# Reading a Minibinder Interface, One Mutation at a Time

The target is a thioredoxin-like protein from Solirubrobacter pauli.

Target sequence: MRGDGRLVIVYGDYECPFCAVLDQRLAELDVRVCFRHFPVRSSHPRAWPAACAAEAAAEQGAFWPMHDALFADQGRLEDPHLWSRAESLGLDVEAFDAARRSAAVLARVKASFRAGVSCGVVTTPSAFLDGVLHPGRDVLAALGT

Starting minibinder, the first running best: DKENEERKEILIEKMQKFYDESAKHLNKSDRKKISSIFKRSKNYLRKTSSSNLSSFDLKSLLSVFKDTVDLYPDDDAFLR

In silico complex, binder last:
């Protein structure tokens, strides 16, 4: 979670272009963002590995730097690209590589996807504001943009 | 716009076919749950203006539905 203001809970996918657009638009606003993983594997073969990379970085206190690095270049999400990001962020790359493949990280990403389904997410991005689900980028209109 | 309305109905048909094939392998409780989620996806498509949907949004809906259906019958296969 980062920022201050009204809480926006985003369900997103690092391979989804609209998720990157929403992420950028929210960063321009005075809102508090919580990012939840919703990787869509049927369309996005690297979305799950990218989500796991973000959680692995989170174990070293670097969730948001990795989150930003993943959205910054959505075409480069293969294993060497993930390692390169971890190295550039100054992470312990061996620990990062082990964590992103761990059962614990996979379970966290799966739990996030399951929670999104249970809460009514049917497409990415989707965002909750004041407990109300806004599919796509509709949350921006609700925030007065 | 007419093209997007036609795409919505084609997408609903694809989701229906996927549901029908998957339902053969689901227990009654899971079929009921997946049917509810399918209805939720259809309602979203039908309430959303065609001018507010891109072709990417339409593909995303189908992919999310497929992943959702895969979630219930075999969690290990989903995570593979």
């Amino acid at each position: 979670m980062r920022g201050d203001g009204r809480l926006v809970i985003v369900y997103g996918d690092y391979e989804c272009p609209f998720c990157a657009v929403l992420d950028q638009r929210l960063a321009e606003l005075d809102v508090r963002v919580c990012f939840r993983h919703f990787p869509v594997r049927s369309s996005h073969p690297r979305a799950w590995p990218a989500a796991c990379a973000a959680e692995a970085a989170a174990e070293q206190g670097a969730f948001w730097p990795m989150h930003d690095a993943l959205f910054a270049d959505q075409g480069r999400l293969e294993d060497p690209h993930l390692w390169s990001r971890a190295e550039s962020l100054g992470l312990d790359v061996e620990a990062f590589d082990a964590a992103r493949r761990s059962a614990a990280v996979l379970a966290r990403v799966k739990a996030s996807f399951r929670a999104g389904v249970s809460c009514g997410v049917v497409t990415t991005p989707s965002a909750f504001l004041d407990g109300v689900l806004h599919p796509g980028r509709d949350v921006l209109a609700a925030l007065g943009t | 716009d007419k093209e997007n309305e036609e795409r919505k109905e084609i997408l609903i048909e694809k989701m229906q076919k996927f549901y029908d094939e998957s339902a053969k392998h689901l227990n009654k409780s899971d079929r009921k749950k997946i049917s509810s989620i399918f209805k939720r996806s259809k309602n979203y498509l039908r309430k959303t203006s065609s001018s507010n949907l891109s072709s990417f949004d339409l593909k995303s809906l189908l992919s999310v539905f497929k992943d959702t259906v895969d979630l219930y019958p075999d969690d290990d296969a989903f995570l593979r």

Every structure and every effect on binding described here was computed by a structure prediction model, and none was measured.

## The loop before helix 4 and the side of helix 3 near R41

What happens when Y72, in the binder's loop between helices 3 and 4, becomes arginine, a Y72R mutation?

Result: Y72R is predicted to diminish binding, so the starting design remains the running best. In that design, Y72 only grazes the target's V117. The model does not place R72 with confidence, so its new contacts are unknown. A likely reason is that a charged arginine gains little beside a greasy valine, where an aromatic ring is more at home.

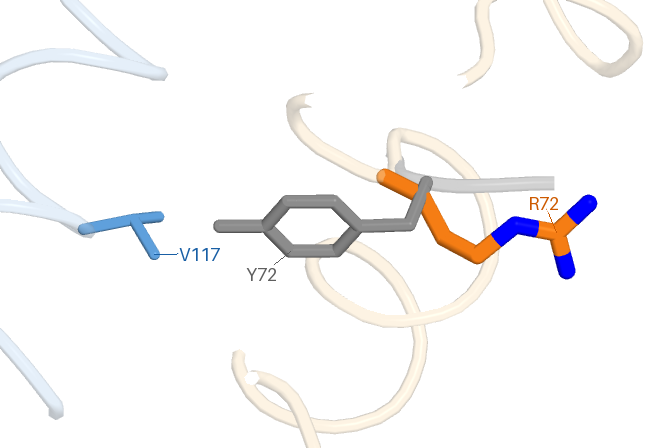
Close-up of Y72R, with the old binder side chain in gray, the new one in orange and the target's V117 in blue. Only one of the repeated predictions is pictured each time, with dashes for its possible hydrogen bonds; only those that persist from model to model count as bonds in the text.

Three mutations now arrive together: S63Y and D67E in helix 3, and D70S in the loop just after it. How does the variant compare?

Result: The trio is predicted to bind worse, and the running best is unchanged. Before the change, the side chain of S63 hydrogen-bonds to the target's S43. D67 does more: it packs on V40, R41 and F113, and its side chain hydrogen-bonds to S42 and to the backbone of R41 and S42. D70 lightly touches R41. The altered side chains have no reliable modelled position. Glutamate keeps the charge of D67 but is longer, which may upset a closely fitted set of hydrogen bonds; even so, the variant cannot say which mutation matters most.

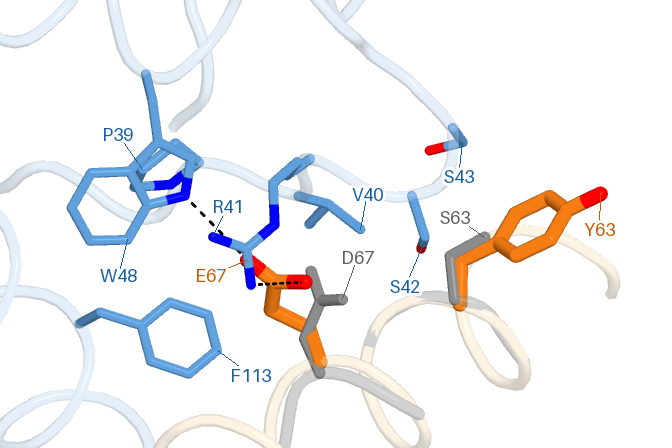
Close-up of S63Y and D67E, with the target's P39, V40, R41, S42, S43, W48 and F113.

## Helix 4 and the two ends of helix 3

D57 sits near the start of helix 3 and L79 near the end of helix 4. What do D57K and L79T do as a pair?

Result: The pair is predicted to be tolerated, with binding about the same, and it is not carried forward. In the running best, D57 packs on the target's F18, and L79 packs on W48 and K110. Neither K57 nor T79 keeps a lasting contact. The inference is that these contacts contribute little in this design, although two opposing effects could also cancel.

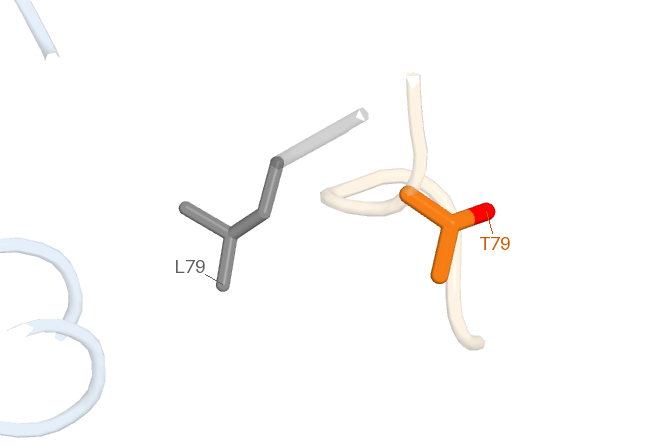
Close-up of L79T, with the old binder laid onto the new pose; no target residue is close enough to be drawn.

A77, in helix 4, is one of the smallest side chains in the binder. What if it becomes the largest, through A77W?

Result: Little changes: A77W is predicted to be tolerated, and the running best stays in place. A77 hydrogen-bonds to the target's R41 through its own backbone. W77 loses that bond but packs its broad ring on R41, while the neighboring L71 of the binder picks up packing on W48. One fair reading is that the gains and the loss roughly balance.

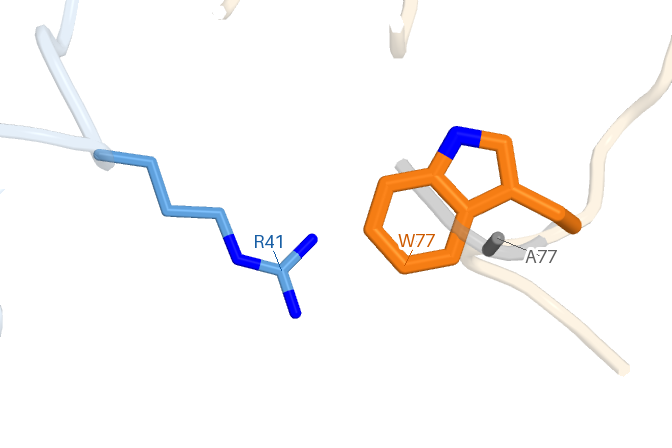
Close-up of A77W, with the target's R41.

L79 returns, this time alone. What does L79S do?

Result: Binding is predicted to be about the same, and the running best does not move. Serine gives up the leucine's packing on the target's W48 and K110 and puts nothing steady in its place. With no second mutation to confuse matters, this suggests that L79's greasy contacts are worth little in the starting design.

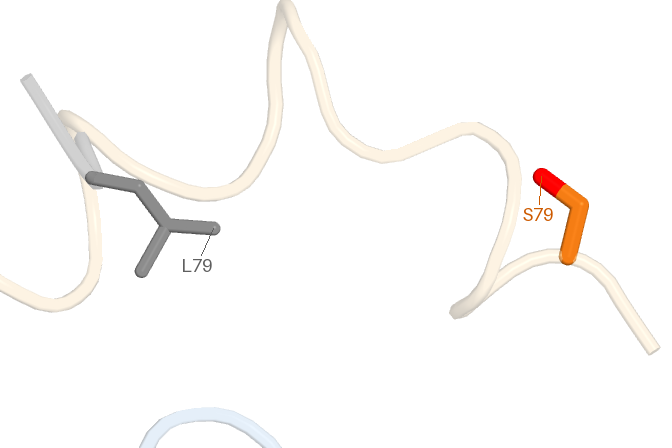
Close-up of L79S, with the old binder laid onto the new pose; no target residue is close enough to be drawn.

Two greasy residues of helix 3 change at once, F56L and L61D. What follows?

Result: The double variant is predicted to diminish binding and is set aside. F56 packs on the target's C16, P17 and F18, while L61 packs on V122 and T123. The model gives no trustworthy placement for the replacements. A charged aspartate is a poor match for V122, which is a plausible cause, but F56L also removes an aromatic ring and its share cannot be separated.

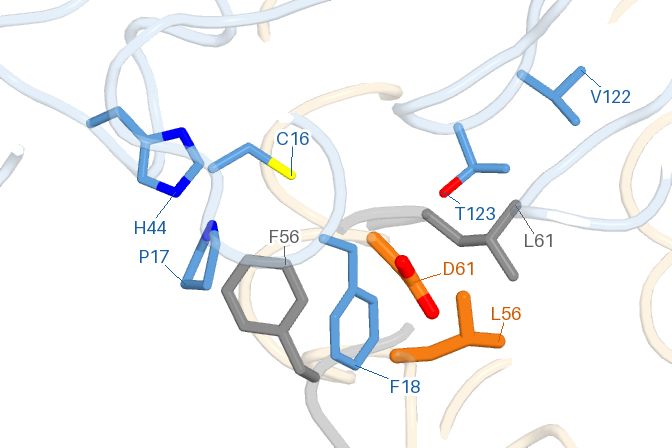
Close-up of F56L and L61D, with the variant laid onto the earlier design's pose and the target's C16, P17, F18, H44, V122 and T123.

F78 lies in helix 4, next to A77. Proline is an unusual guest in a helix, so what does F78P do?

Result: F78P is predicted to boost binding, and it becomes part of the running best. This is surprising from the contacts alone. F78 packs on the target's W48 and F113, and its backbone hydrogen-bonds to R41; P78 holds none of these. The only listed gain is L71 of the binder packing on W48, which hardly accounts for the improvement. The contacts leave it unexplained.

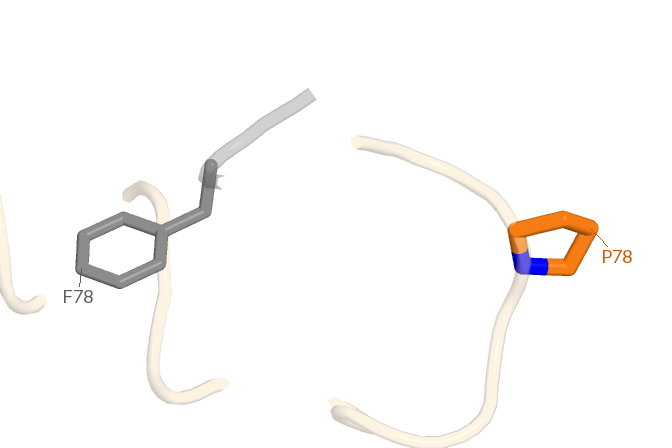
Close-up of F78P, with the old binder laid onto the new pose; no target residue is close enough to be drawn.

## Helices 2 and 3 along V117 to T124

Next come R40D in helix 2 and S60H in helix 3, made on the design carrying P78. Is the pair a help or a hindrance?

Result: Together they are predicted to be advantageous, and both are carried forward. R40 had packed on the target's G120 and V122, with its side chain hydrogen-bonded to the backbone of V117; D40 merely brushes V122. S60 had one hydrogen bond, to T123. H60 packs on V40 and hydrogen-bonds to T124, both to its side chain and to its backbone. Elsewhere, the binder's K33 and I37 gain contacts with S118 and G120, while F56 and L61 lose some. Histidine's larger, polar ring can both pack and hydrogen-bond, which may help, but the pair does not isolate either mutation.

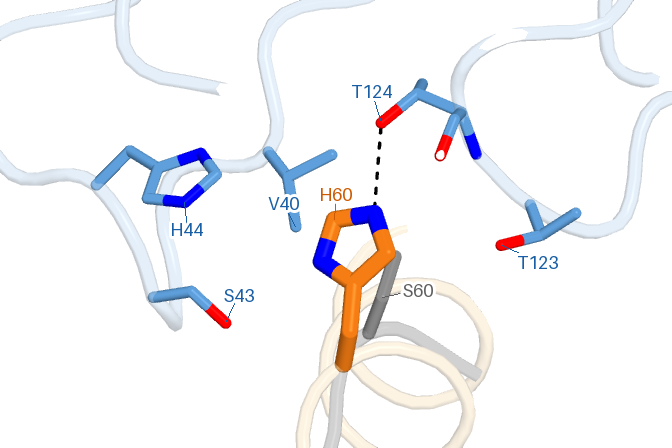
Close-up of S60H, with the target's V40, S43, H44, T123 and T124.

What becomes of the running best with K33E in helix 2 and D57E and K59L in helix 3?

Result: This variant is predicted to bind worse, and none of the three is kept. K33 had packed on the target's S118 and hydrogen-bonded to its backbone; E33 has no steady contact. E57 gains packing on F18 and a salt bridge with R137, and D74 of the binder gains one with R114. K59 touches nothing lasting before or after. The new salt bridges evidently do not make up for whatever is lost, and the cause cannot be pinned to one mutation.

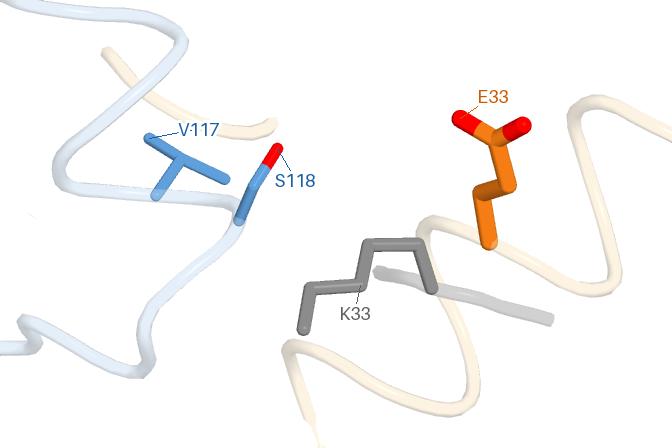
Close-up of K33E, with the target's V117 and S118.

V64 faces the target from the middle of helix 3. How does V64H fare?

Result: V64H is predicted to be severely damaging, and the running best stands. V64 packs on the target's F38, V40, V122 and T123, a mostly greasy setting. The model cannot place H64 confidently. Since this is a single mutation, the effect belongs to it, and the likely reason is that a polar ring suits those surroundings far less than a compact, greasy valine.

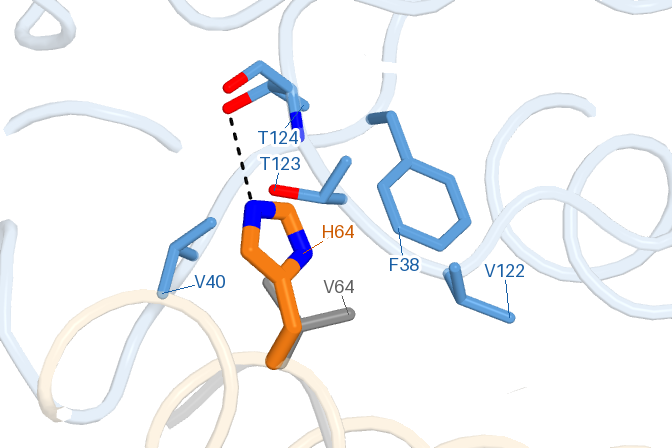
Close-up of V64H, with the target's F38, V40, V122, T123 and T124.

Two conservative swaps come together: Y44F in helix 2 and L79I in helix 4. Do they pass unnoticed?

Result: They do not; the pair is predicted to diminish binding, and neither is adopted. F44 keeps the tyrosine's packing on the target's T123 and P135 and adds V122. I79 trades L106 and K110 for W48. Elsewhere, the binder's D67 loses its packing on S42, though F56 gains F18. Y44F removes a polar hydroxyl, but the contacts do not show that this is the cause.

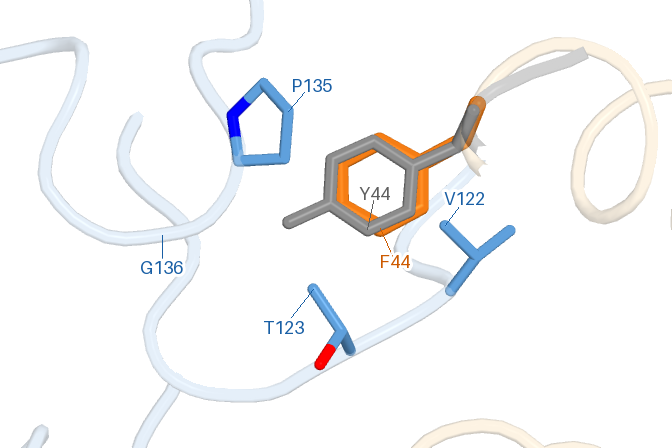
Close-up of Y44F, with the target's V122, T123, P135 and G136.

What is the effect of I37Y in helix 2 joined with T68Q in helix 3?

Result: The pair is predicted to bind far worse and goes no further. I37 packs on the target's V117 and G120, and T68 also packs on V117. Neither new side chain has a dependable modelled position. Both replacements are bulkier, so crowding around V117 is a reasonable suspicion, with the blame left undivided.

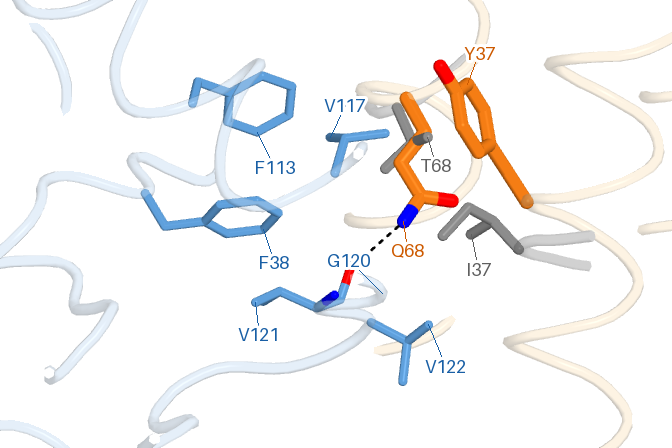
Close-up of I37Y and T68Q, with the target's F38, F113, V117, G120, V121 and V122.

## From F18 to the V117 side and back to W48

F56 appears again, now alone, as F56Y. Does one added hydroxyl matter?

Result: Yes; F56Y is predicted to be advantageous and joins the running best. Neither F56 nor Y56 has a steady contact with the target in these two models, so the benefit is not explained directly. The changes lie nearby: the binder's D57 forms a salt bridge with the target's R137, and N52 hydrogen-bonds to R137 through its backbone. D67 loses its packing on S42.

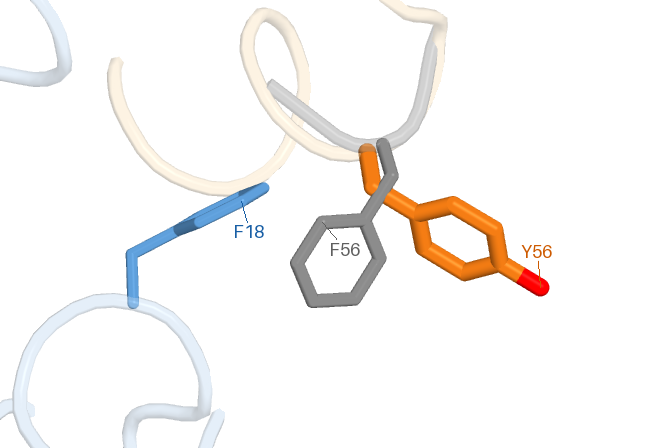
Close-up of F56Y, with the target's F18.

I37 is also revisited by itself. What does the smaller, more polar threonine of I37T do?

Result: I37T is predicted to be tolerated, leaving binding about the same, and the running best keeps I37. The isoleucine's packing on the target's V117 and G120 fades to light touches on V117 and V122. Meanwhile, the binder's K33 gains a side-chain hydrogen bond to the backbone of V117, which may offset the loss.

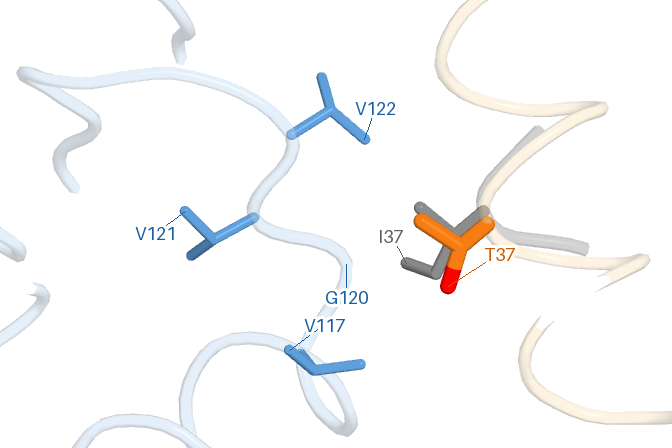
Close-up of I37T, with the target's V117, G120, V121 and V122.

Three mutations combine next: K33Q in helix 2, Y72H in the loop and P78L in helix 4. What is their joint effect?

Result: The trio is predicted to boost binding, and all three are carried forward. Two of the changes give up contacts. K33 had engaged the target's S118, whereas Q33 only skims R114; Y72 had packed on R114 and V117 with a backbone hydrogen bond to R114, whereas H72 holds nothing steady. L78, by contrast, packs on R41 and W48, where P78 had no contact. The binder's S63 regains its hydrogen bond to S43, and T68 packs on F113. Leucine's greasy side chain suits W48, a plausible contribution, but no single mutation earns the credit.

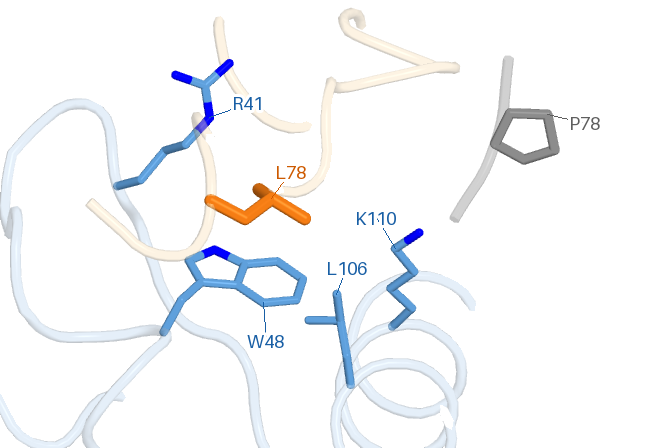
Close-up of P78L, with the old binder laid onto the new pose and the target's R41, W48, L106 and K110.

Finally, what do N4I in helix 1 and L71F in the loop do together?

Result: They are predicted to be strongly damaging, and the running best is retained. Residue 4 has no steady contact with the target either way. L71 barely meets R114, while F71 packs on both R114 and V117, so the visible contacts increase even as predicted binding falls. The contacts do not explain the result.

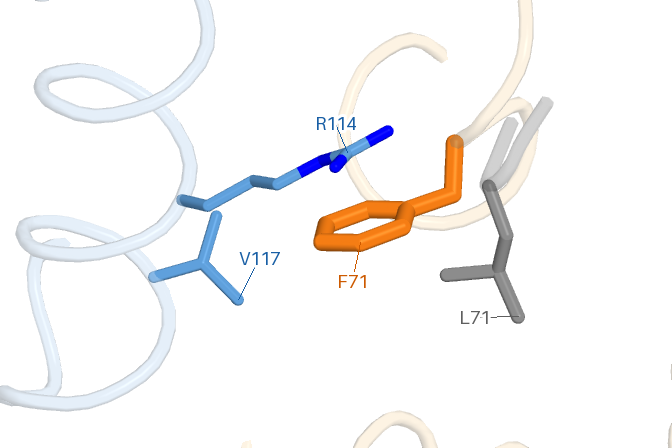
Close-up of L71F, with the target's R114 and V117.

## The whole interface and what it asks for

The overall best is the design that carries K33Q, R40D, F56Y, S60H, Y72H and F78L relative to the start. It is predicted to bind far better than the starting design.

Final design: DKENEERKEILIEKMQKFYDESAKHLNKSDRKQISSIFKDSKNYLRKTSSSNLSSYDLKHLLSVFKDTVDLHPDDDALLR

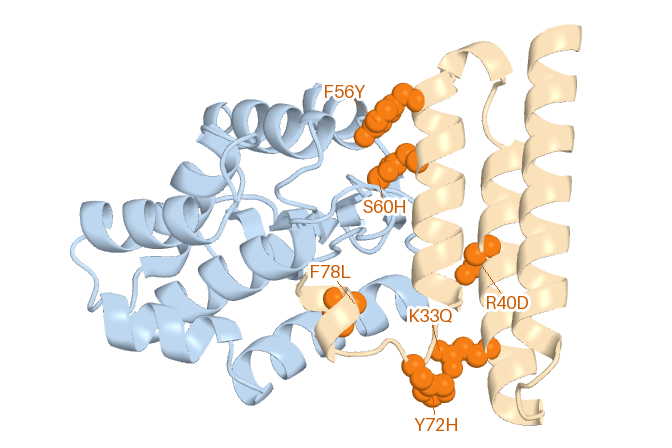
The whole final complex, with the target in pale blue, the binder in pale orange and the side chains that differ from the start as orange spheres.

The predictions favor a binder whose helix 3 carries most of the interface. Position 64 needs a compact, greasy side chain against the target's F38, V40 and V122; the polar histidine is the clearest thing to avoid. Position 67 appears to want a short acid, since D67 hydrogen-bonds to S42 and to the backbone of R41 and S42, though D67E was only seen alongside other mutations. At position 56, tyrosine is favored over phenylalanine, and in the final model it packs on F18. Histidine at 60 packs on V40 and hydrogen-bonds to T124, but its benefit was only seen together with R40D.

On helix 2, position 37 accepts isoleucine or threonine near V117; tyrosine there is suspect, having failed in company with T68Q. On helix 4, position 78 does not need phenylalanine, and leucine can pack on R41 and W48. Position 79 tolerated serine in the starting design, so its packing seems less critical there. In the loop, arginine at 72 is best avoided.

Two wider lessons follow. Acidic binder residues suit the target's basic patch: in the final model, D70 pairs with R41 and D75 with K110, although a new salt bridge did not rescue every variant. And more contacts do not guarantee better predicted binding, as F78P and the N4I and L71F pair show from opposite directions.